# Shaping a minibinder for the copper chaperone CopZ

CopZ is a small bacterial protein that carries copper ions to partner proteins. The site considered here spans its helices and adjoining loops, where an alanine-rich surface is bordered by acidic and polar side chains.

Target sequence: MERVELAVKGMHCENCVASVTQALKAINGVKLARVSLENEQADVTYDPSKTSLQALKDAVEAAGYQVAS

The binder has 79 residues and meets the site with two helices.

Starting design: SERMRERRRLLRIMRLAVKNMGIVARQYRRAVRAYRRAIREGKSKGEVAKRLQDVKDYAGNYQSIENLFAIKLAELLAQ

Predicted complex (target, then binder):
Amino acid sequence: MERVELAVKGMHCENCVASVTQALKAINGVKLARVSLENEQADVTYDPSKTSLQALKDAVEAAGYQVAS
Amino acid sequence: SERMRERRRLLRIMRLAVKNMGIVARQYRRAVRAYRRAIREGKSKGEVAKRLQDVKDYAGNYQSIENLFAIKLAELLAQ
């Protein structure tokens, strides 16, 4: 299991947090996704044999938010 | 090839974006109905403002996804 903190821009409400959380949790291999509006970040625990950092970033982008490098 | 992998990634993101636009459009329509209901039922100014903010949030989210789709399409066409 690996753990990463993604800087997520564009979240302005609790509905935004729910959307990002659902997008990350839908990925096969994601064990835990904790999204903080206040900290502008998503804390993700995932299985690197099943998914990747890029796939996590892609899912957040596809939900309409930006991931800072 | 690297070019083929990148093309597949762009197409996957674009497919997810279309799916998410559909979801957000439904959320938007529900939020508009809740806003209209709050006005019709004479709910507090705070509740009406909350419902309007939800409408604005979903509209903004939809716009952001459209913008992402356009950017990814431009990247795909530039290959």

All structures and binding effects here are computed predictions, not experimental measurements. Each round makes one or more swaps in the reference, meaning the best design so far, and is judged against it. Swaps always refer to binder residues.

## The acidic edge and its surroundings

Problem 1. What does p.Lys72Ala, in helix 2, do to the starting design?

Solution. It is predicted to destabilize the complex greatly. Binder Lys72 forms a salt bridge with target Glu61, which alanine cannot supply, and the variant has no reliable placement on CopZ. The starting design seems to depend on this charge pair, and it remains the reference.

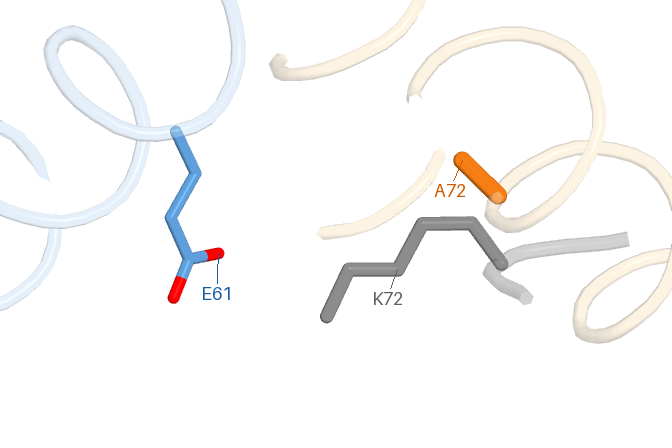
The p.Lys72Ala swap beside target Glu61, with the old side chain in gray, the new one in orange and the target in blue. Only one of the repeated predictions is pictured each time, with dashes for its possible hydrogen bonds; only those that persist from model to model count as bonds in the text.

Problem 2. How does p.Ser64His, in helix 2, fare?

Solution. The variant is a poorer predicted binder. Binder Ser64 rests against target Gly64, a loop residue with no side chain. A histidine ring may be too bulky so near the backbone, although the variant's position is too uncertain to confirm this.

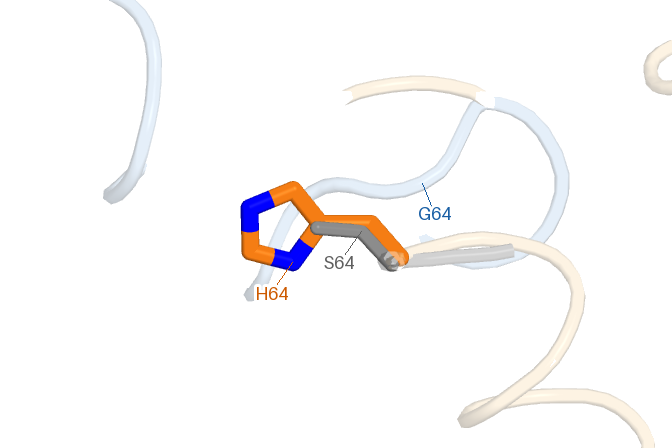
The p.Ser64His swap with target Gly64.

Problem 3. What follows from p.Arg9Met, in helix 1?

Solution. This swap is predicted to be deleterious. Binder Arg9 lies against target Asp58 and pairs with its charge. Methionine is long and flexible but uncharged, so loss of the salt bridge is a likely cause. No dependable bound arrangement emerges.

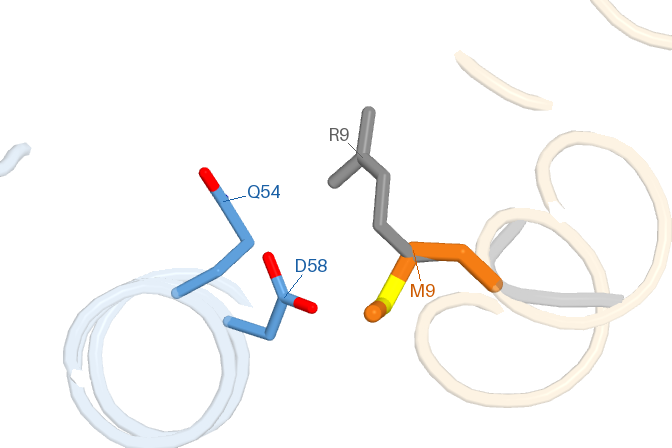
The p.Arg9Met variant overlaid on the earlier design's pose, with target Gln54 and Asp58.

Problem 4. What happens when p.Arg9Lys and p.Ala17Ser in helix 1 join p.Asp54Glu in helix 2?

Solution. Together they are predicted to destabilize the complex. In the reference, binder Arg9 pairs with target Asp58, binder Ala17 grazes target Ala62, and binder Asp54 hydrogen-bonds to target Asn15. The swaps preserve charge while altering reach or polarity, yet the variant cannot be placed with confidence. No single swap can be blamed.

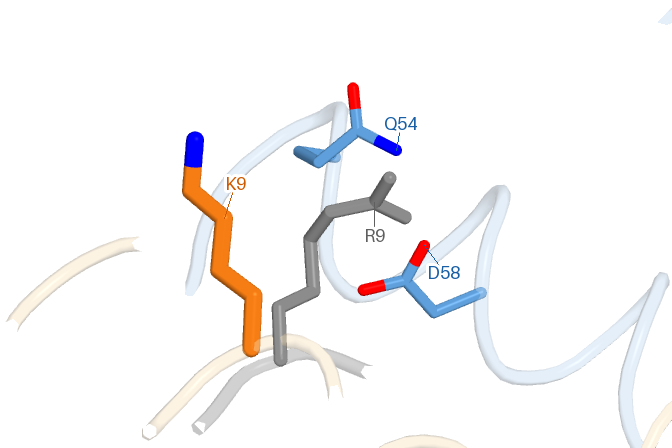
The p.Arg9Lys swap with target Gln54 and Asp58.

Problem 5. What is the effect of p.Leu68Ala, in helix 2?

Solution. The result is a better predicted binder and becomes the reference. Binder Leu68 packs against target Glu61 and Ala62, whereas alanine only brushes target Glu61 and Gly64. On helix 1, binder Ile13 gains contact with target Glu61 and Ala62, and binder Arg9 with target Gln54. Binder Tyr58 loses its hydrogen bond to target Asn15. Trimming one helix plausibly lets the other settle closer.

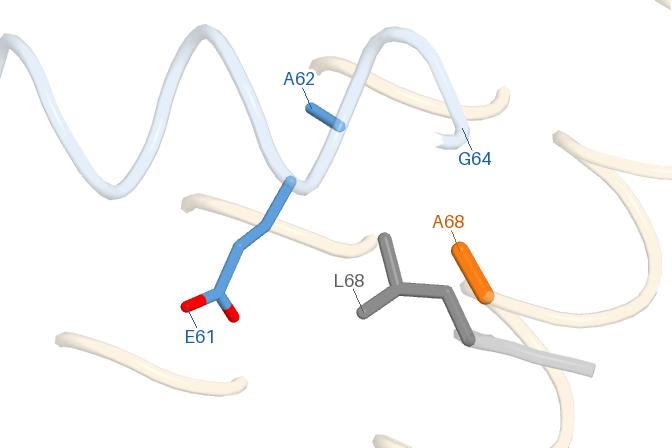
The p.Leu68Ala swap with target Glu61, Ala62 and Gly64.

## The alanine patch and the periphery

Problem 6. With binder Ala68 carried forward, how does p.Leu16Phe in helix 1 fare?

Solution. It is predicted to be strongly deleterious. Binder Leu16 sits against target Ala62, and with phenylalanine there is no convincing docked structure. Both side chains are hydrophobic, so the larger, stiffer ring may be hard to accommodate while the rest of this reference stays unchanged.

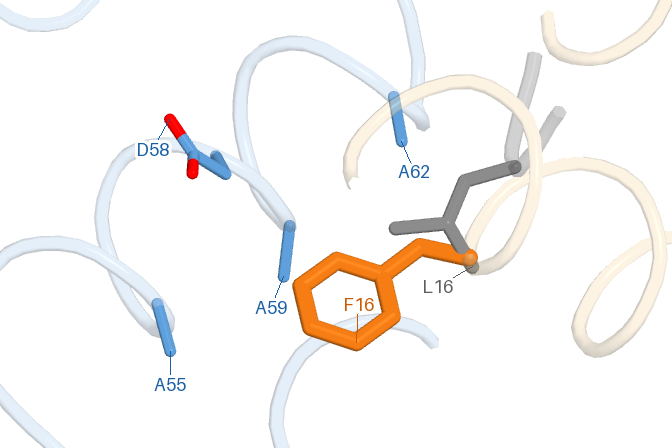
The p.Leu16Phe swap with target Ala55, Asp58, Ala59 and Ala62.

Problem 7. What does p.Lys45Arg, in helix 2, do?

Solution. The swap is predicted to be about neutral and is not kept. Neither side chain makes a lasting contact with CopZ. Exchanging one positive residue for another away from the interface presumably changes little that the target encounters.

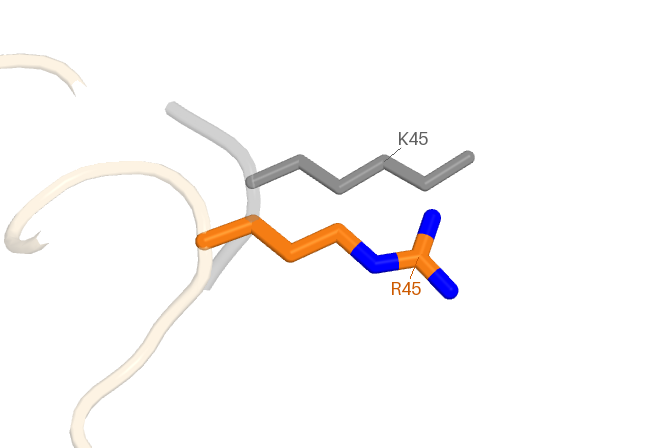
The p.Lys45Arg swap, with no target residue near enough to draw.

Problem 8. How do p.Leu16Phe and p.Gln27Met in helix 1 fare alongside p.Asn61Gln in helix 2?

Solution. They give a poorer predicted binder. Binder Phe16 touches target Ala23 and Ala59 as well as Ala62, while binder position 27 still has no steady partner. Binder Asn61 hydrogen-bonds to target Ser19 and Tyr65. The longer glutamine gives up the first of these, bonds to the backbone of target Ala63, and leans on target Gly64 and Tyr65.

Although some packing is gained elsewhere, binder Arg12 loses its salt bridge to target Asp58, and binder Arg9 stops packing against target Gln54 and Asp58. Those losses may outweigh the gains.

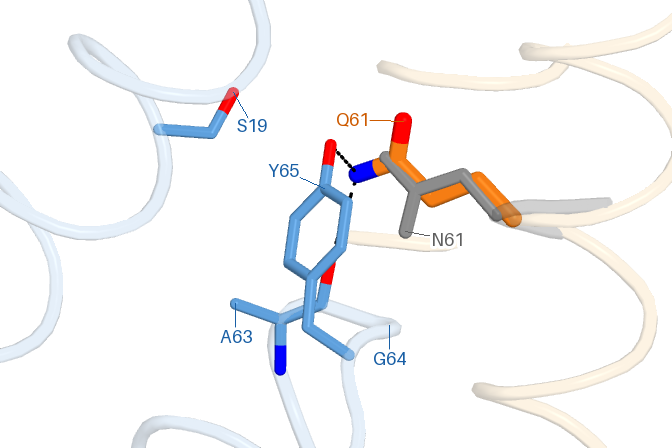
The p.Asn61Gln swap, with the old binder overlaid on the new pose, near target Ser19, Ala63, Gly64 and Tyr65.

Problem 9. What comes of p.Asn20Met in helix 1 with p.Asp57Met and p.Lys72Asn in helix 2?

Solution. This set is predicted to destabilize the complex severely. Binder Asn20 hydrogen-bonds to the backbone of target Ala62, binder Asp57 touches target Cys13 and bonds to target Asn15, and binder Lys72 pairs with target Glu61. Removing these polar links together could explain why the variant finds no clear position, but their separate roles are unresolved.

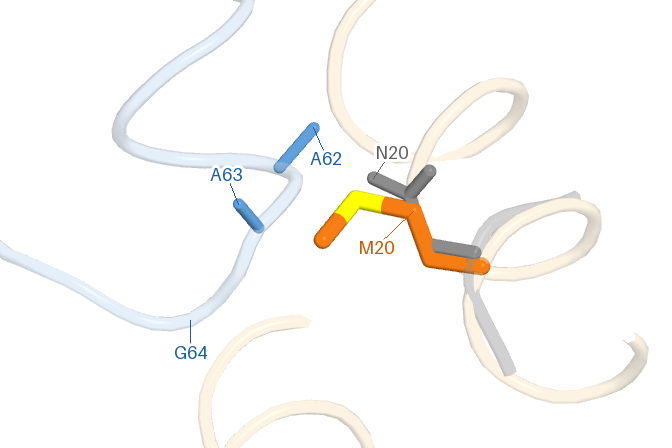
The p.Asn20Met swap, with the variant overlaid on the earlier pose, near target Ala62, Ala63 and Gly64.

Problem 10. What is the effect of p.Ala17Phe, in helix 1?

Solution. A far poorer predicted binder results, with no trustworthy placement. Binder Ala17 only skims target Ala62, but a light contact need not mean spare room. A phenyl ring probably crowds the approach of helix 1.

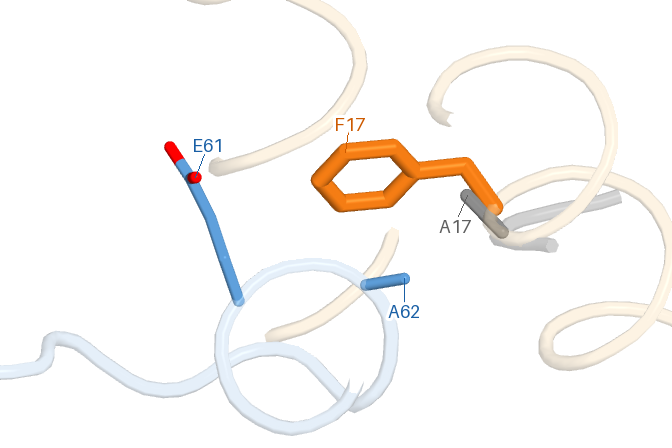
The p.Ala17Phe swap with target Glu61 and Ala62.

Problem 11. How does p.Asp57Pro, in helix 2, fare?

Solution. It is predicted to be deleterious. Binder Asp57 touches target Cys13 and hydrogen-bonds to target Asn15, whereas proline merely rests against that asparagine. Binder Tyr58 also loses its packing with target Asn15, and binder Asn61 its bond to target Ser19. Proline lacks a backbone amide hydrogen and may distort the helix, disturbing its neighbours.

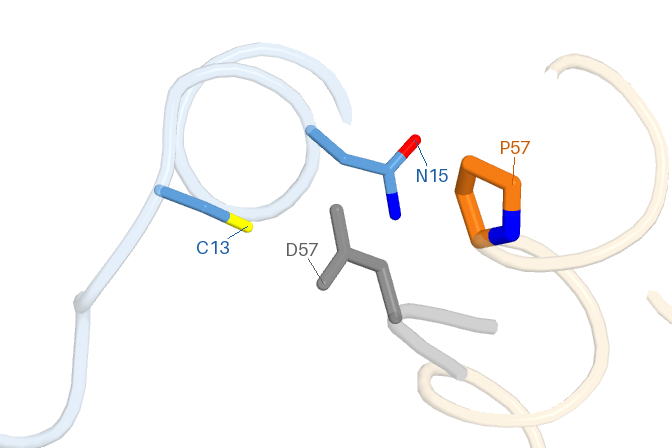
The p.Asp57Pro swap with target Cys13 and Asn15.

## The contact face of helix 1

Problem 12. What happens when p.Leu16Phe and p.Gln27Met are combined with p.Lys72Ala?

Solution. The combination is predicted to stabilize the complex, and all three swaps enter the reference. Where binder Leu16 meets target Ala62, phenylalanine lies against target Ile27, Asp58 and Ala59. Binder Met27 reaches target Ala18, Ser19 and Gln22, whereas glutamine has no steady partner. Binder Ala72 gives up the salt bridge to target Glu61.

Elsewhere, binder Lys19 gains packing and a backbone hydrogen bond at target Ala26, and binder Asp54 bonds to target Asn15. Binder Arg9 leaves target Gln54, and binder Ser64 leaves target Gly64.

Alone, p.Leu16Phe and p.Lys72Ala are each predicted to be strongly deleterious, the latter in the starting design. Perhaps releasing the salt bridge lets the binder shift so that the ring and the methionine both find surfaces to cover. The credit belongs to the set.

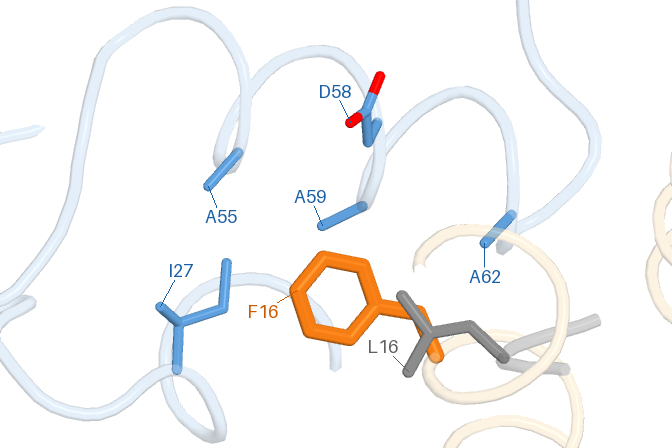
The p.Leu16Phe swap with target Ile27, Ala55, Asp58, Ala59 and Ala62.

Problem 13. What do p.Arg9Gln, p.Arg12Thr and p.Phe16Ala, all in helix 1, do together?

Solution. They make a much poorer predicted binder whose position is unresolved. Binder Arg9 and Arg12 form salt bridges with target Glu61 and Asp58, respectively, and binder Phe16 covers target Ile27, Asp58 and Ala59. The shorter, neutral replacements likely remove both charge pairing and nonpolar packing from successive helical turns.

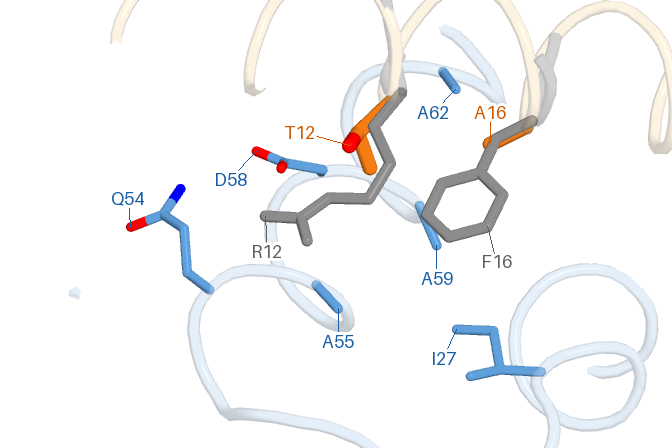
The p.Phe16Ala and p.Arg12Thr swaps, overlaid on the earlier pose, with target residues including Ile27, Ala55, Asp58 and Ala59.

Problem 14. What follows from p.Ile23Val, in helix 1?

Solution. The swap is predicted to destabilize the complex. Both side chains lean on target Gln22, so the contacts do not explain the difference. Valine is one carbon smaller and may simply fill the space less well.

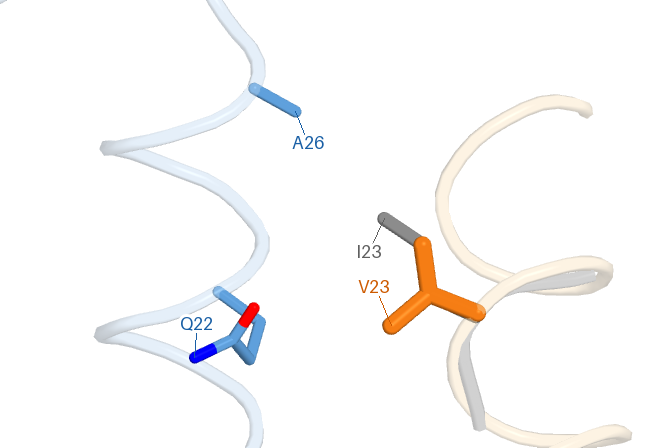
The p.Ile23Val swap with target Gln22 and Ala26.

Problem 15. How do p.Phe16Tyr and p.Asn20Val in helix 1 fare with p.Ile65Val in helix 2?

Solution. As a group they are predicted to be deleterious. Binder Tyr16 keeps the ring's contacts and adds target Ala55, binder Val65 still meets target Ala63, and binder Arg12 gains packing against target Asp58. Binder Val20 retains target Ala23 and adds target Ala63, but cannot make asparagine's hydrogen bond to the backbone of target Ala62. That loss may matter, as may valine's weak preference for helices, but neither is isolated.

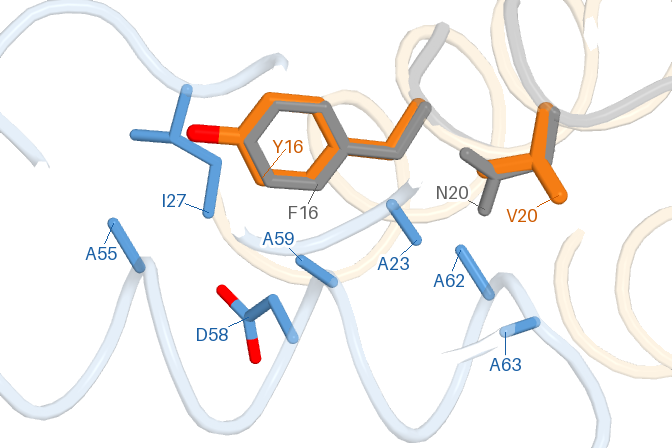
The p.Phe16Tyr and p.Asn20Val swaps with target residues including Ala23, Ile27, Ala55, Ala62 and Ala63.

Problem 16. What comes of p.Arg9Tyr, p.Ile13Asn and p.Phe16Arg, all in helix 1?

Solution. They are predicted to destabilize the complex greatly, leaving no credible bound structure. Tyrosine cannot replace the salt bridge from binder Arg9 to target Glu61. Binder Ile13, against target Asp58 and Ala62, turns polar, and binder Phe16, against target Ile27 and Ala59, turns charged. Any of these mismatches could contribute.

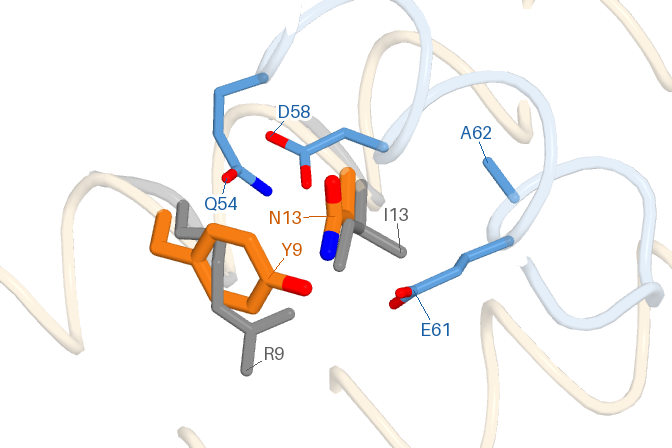
The p.Arg9Tyr and p.Ile13Asn swaps, overlaid on the earlier pose, with target Gln54, Asp58, Glu61 and Ala62.

Problem 17. What does p.Ala17Leu, in helix 1, do?

Solution. It is predicted to be highly deleterious. Binder Ala17 still makes only glancing contact with target Ala62, and the leucine variant cannot be positioned reliably. Taken with phenylalanine in round 10, this suggests too little room for a large side chain, whether aromatic or aliphatic.

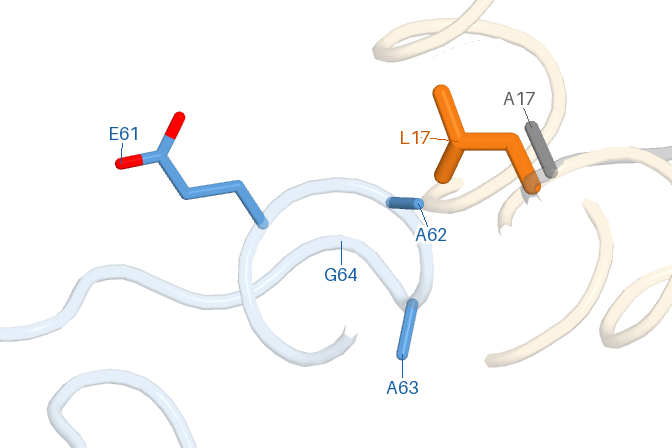
The p.Ala17Leu variant overlaid on the earlier pose, with target Glu61, Ala62, Ala63 and Gly64.

Problem 18. What is the effect of p.Asn20Asp, in helix 1?

Solution. The variant is a far poorer predicted binder and has no well-defined placement. Binder Asn20 touches target Ala23 and hydrogen-bonds to the backbone of target Ala62. Aspartate has nearly the same shape but cannot donate a hydrogen bond to a carbonyl, and its charge is probably costly to bury among alanines.

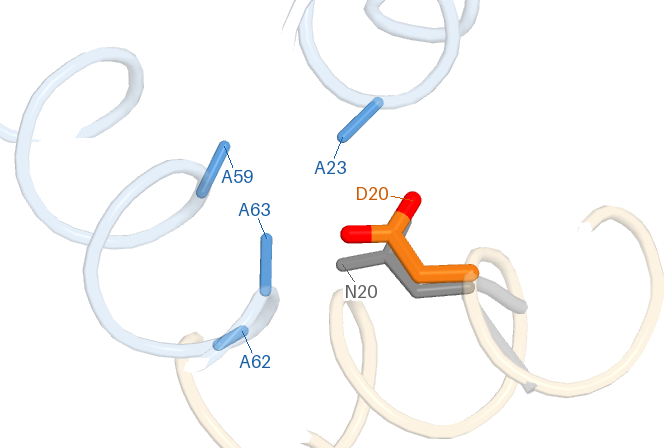
The p.Asn20Asp variant overlaid on the earlier pose, with target Ala23, Ala59, Ala62 and Ala63.

## The surface around target Asn15

Problem 19. How does p.Tyr58Phe, in helix 2, fare?

Solution. It is predicted to be beneficial and joins the reference. Binder Tyr58 both hydrogen-bonds to and rests against target Asn15, and phenylalanine keeps only the packing. The contacts alone do not account for the gain. Possibly the hydroxyl's bond does not repay the cost of shedding water, especially as binder Asp54 and Asp57 can satisfy the same asparagine.

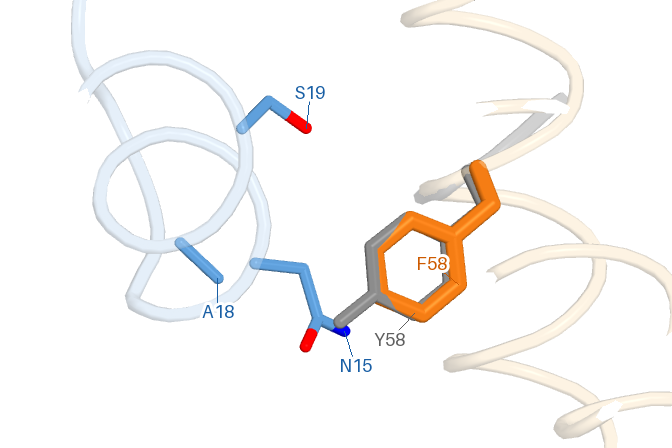
The p.Tyr58Phe swap with target Asn15, Ala18 and Ser19.

## The whole interface

The best design carries p.Leu16Phe, p.Gln27Met, p.Tyr58Phe, p.Leu68Ala and p.Lys72Ala, and it is a far better predicted binder than the starting design.

Final design: SERMRERRRLLRIMRFAVKNMGIVARMYRRAVRAYRRAIREGKSKGEVAKRLQDVKDFAGNYQSIENAFAIALAELLAQ

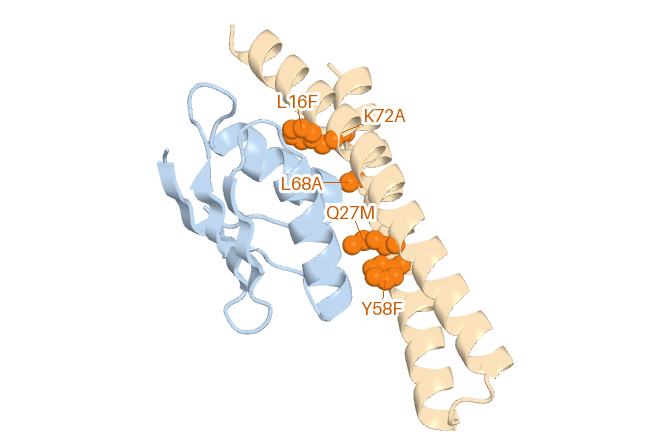
The final complex, with the target in pale blue, the binder in pale orange and side chains that differ from the start as orange spheres.

On helix 1, the predictions favor positive charge beside a hydrophobic stripe. Binder Arg9 and Arg12 pair with the acidic edge formed by target Asp58 and Glu61. Binder Ile13 and Phe16 cover the patch around target Ile27, Ala55, Ala59 and Ala62, and binder Ile23 and Met27 extend the stripe to target Gln22 and Ala18. Between them, binder Lys19 reaches the backbone of target Ala26, and a neutral amide is preferred at binder position 20, beside target Ala23.

On helix 2, they favor hydrogen-bonding side chains at binder positions 54, 57 and 61, facing target Asn15 and Ser19, with a plain phenyl ring at binder position 58. Binder Ile65 covers target Ala63, and small residues suit binder positions 64 and 68.

The predictions argue against bulk at binder position 17, negative charge at 20, proline at 57, a shorter side chain at 23 and loss of the arginine at 9. They favor binder Phe16, Met27 and Ala72 as a set, so these are best carried together.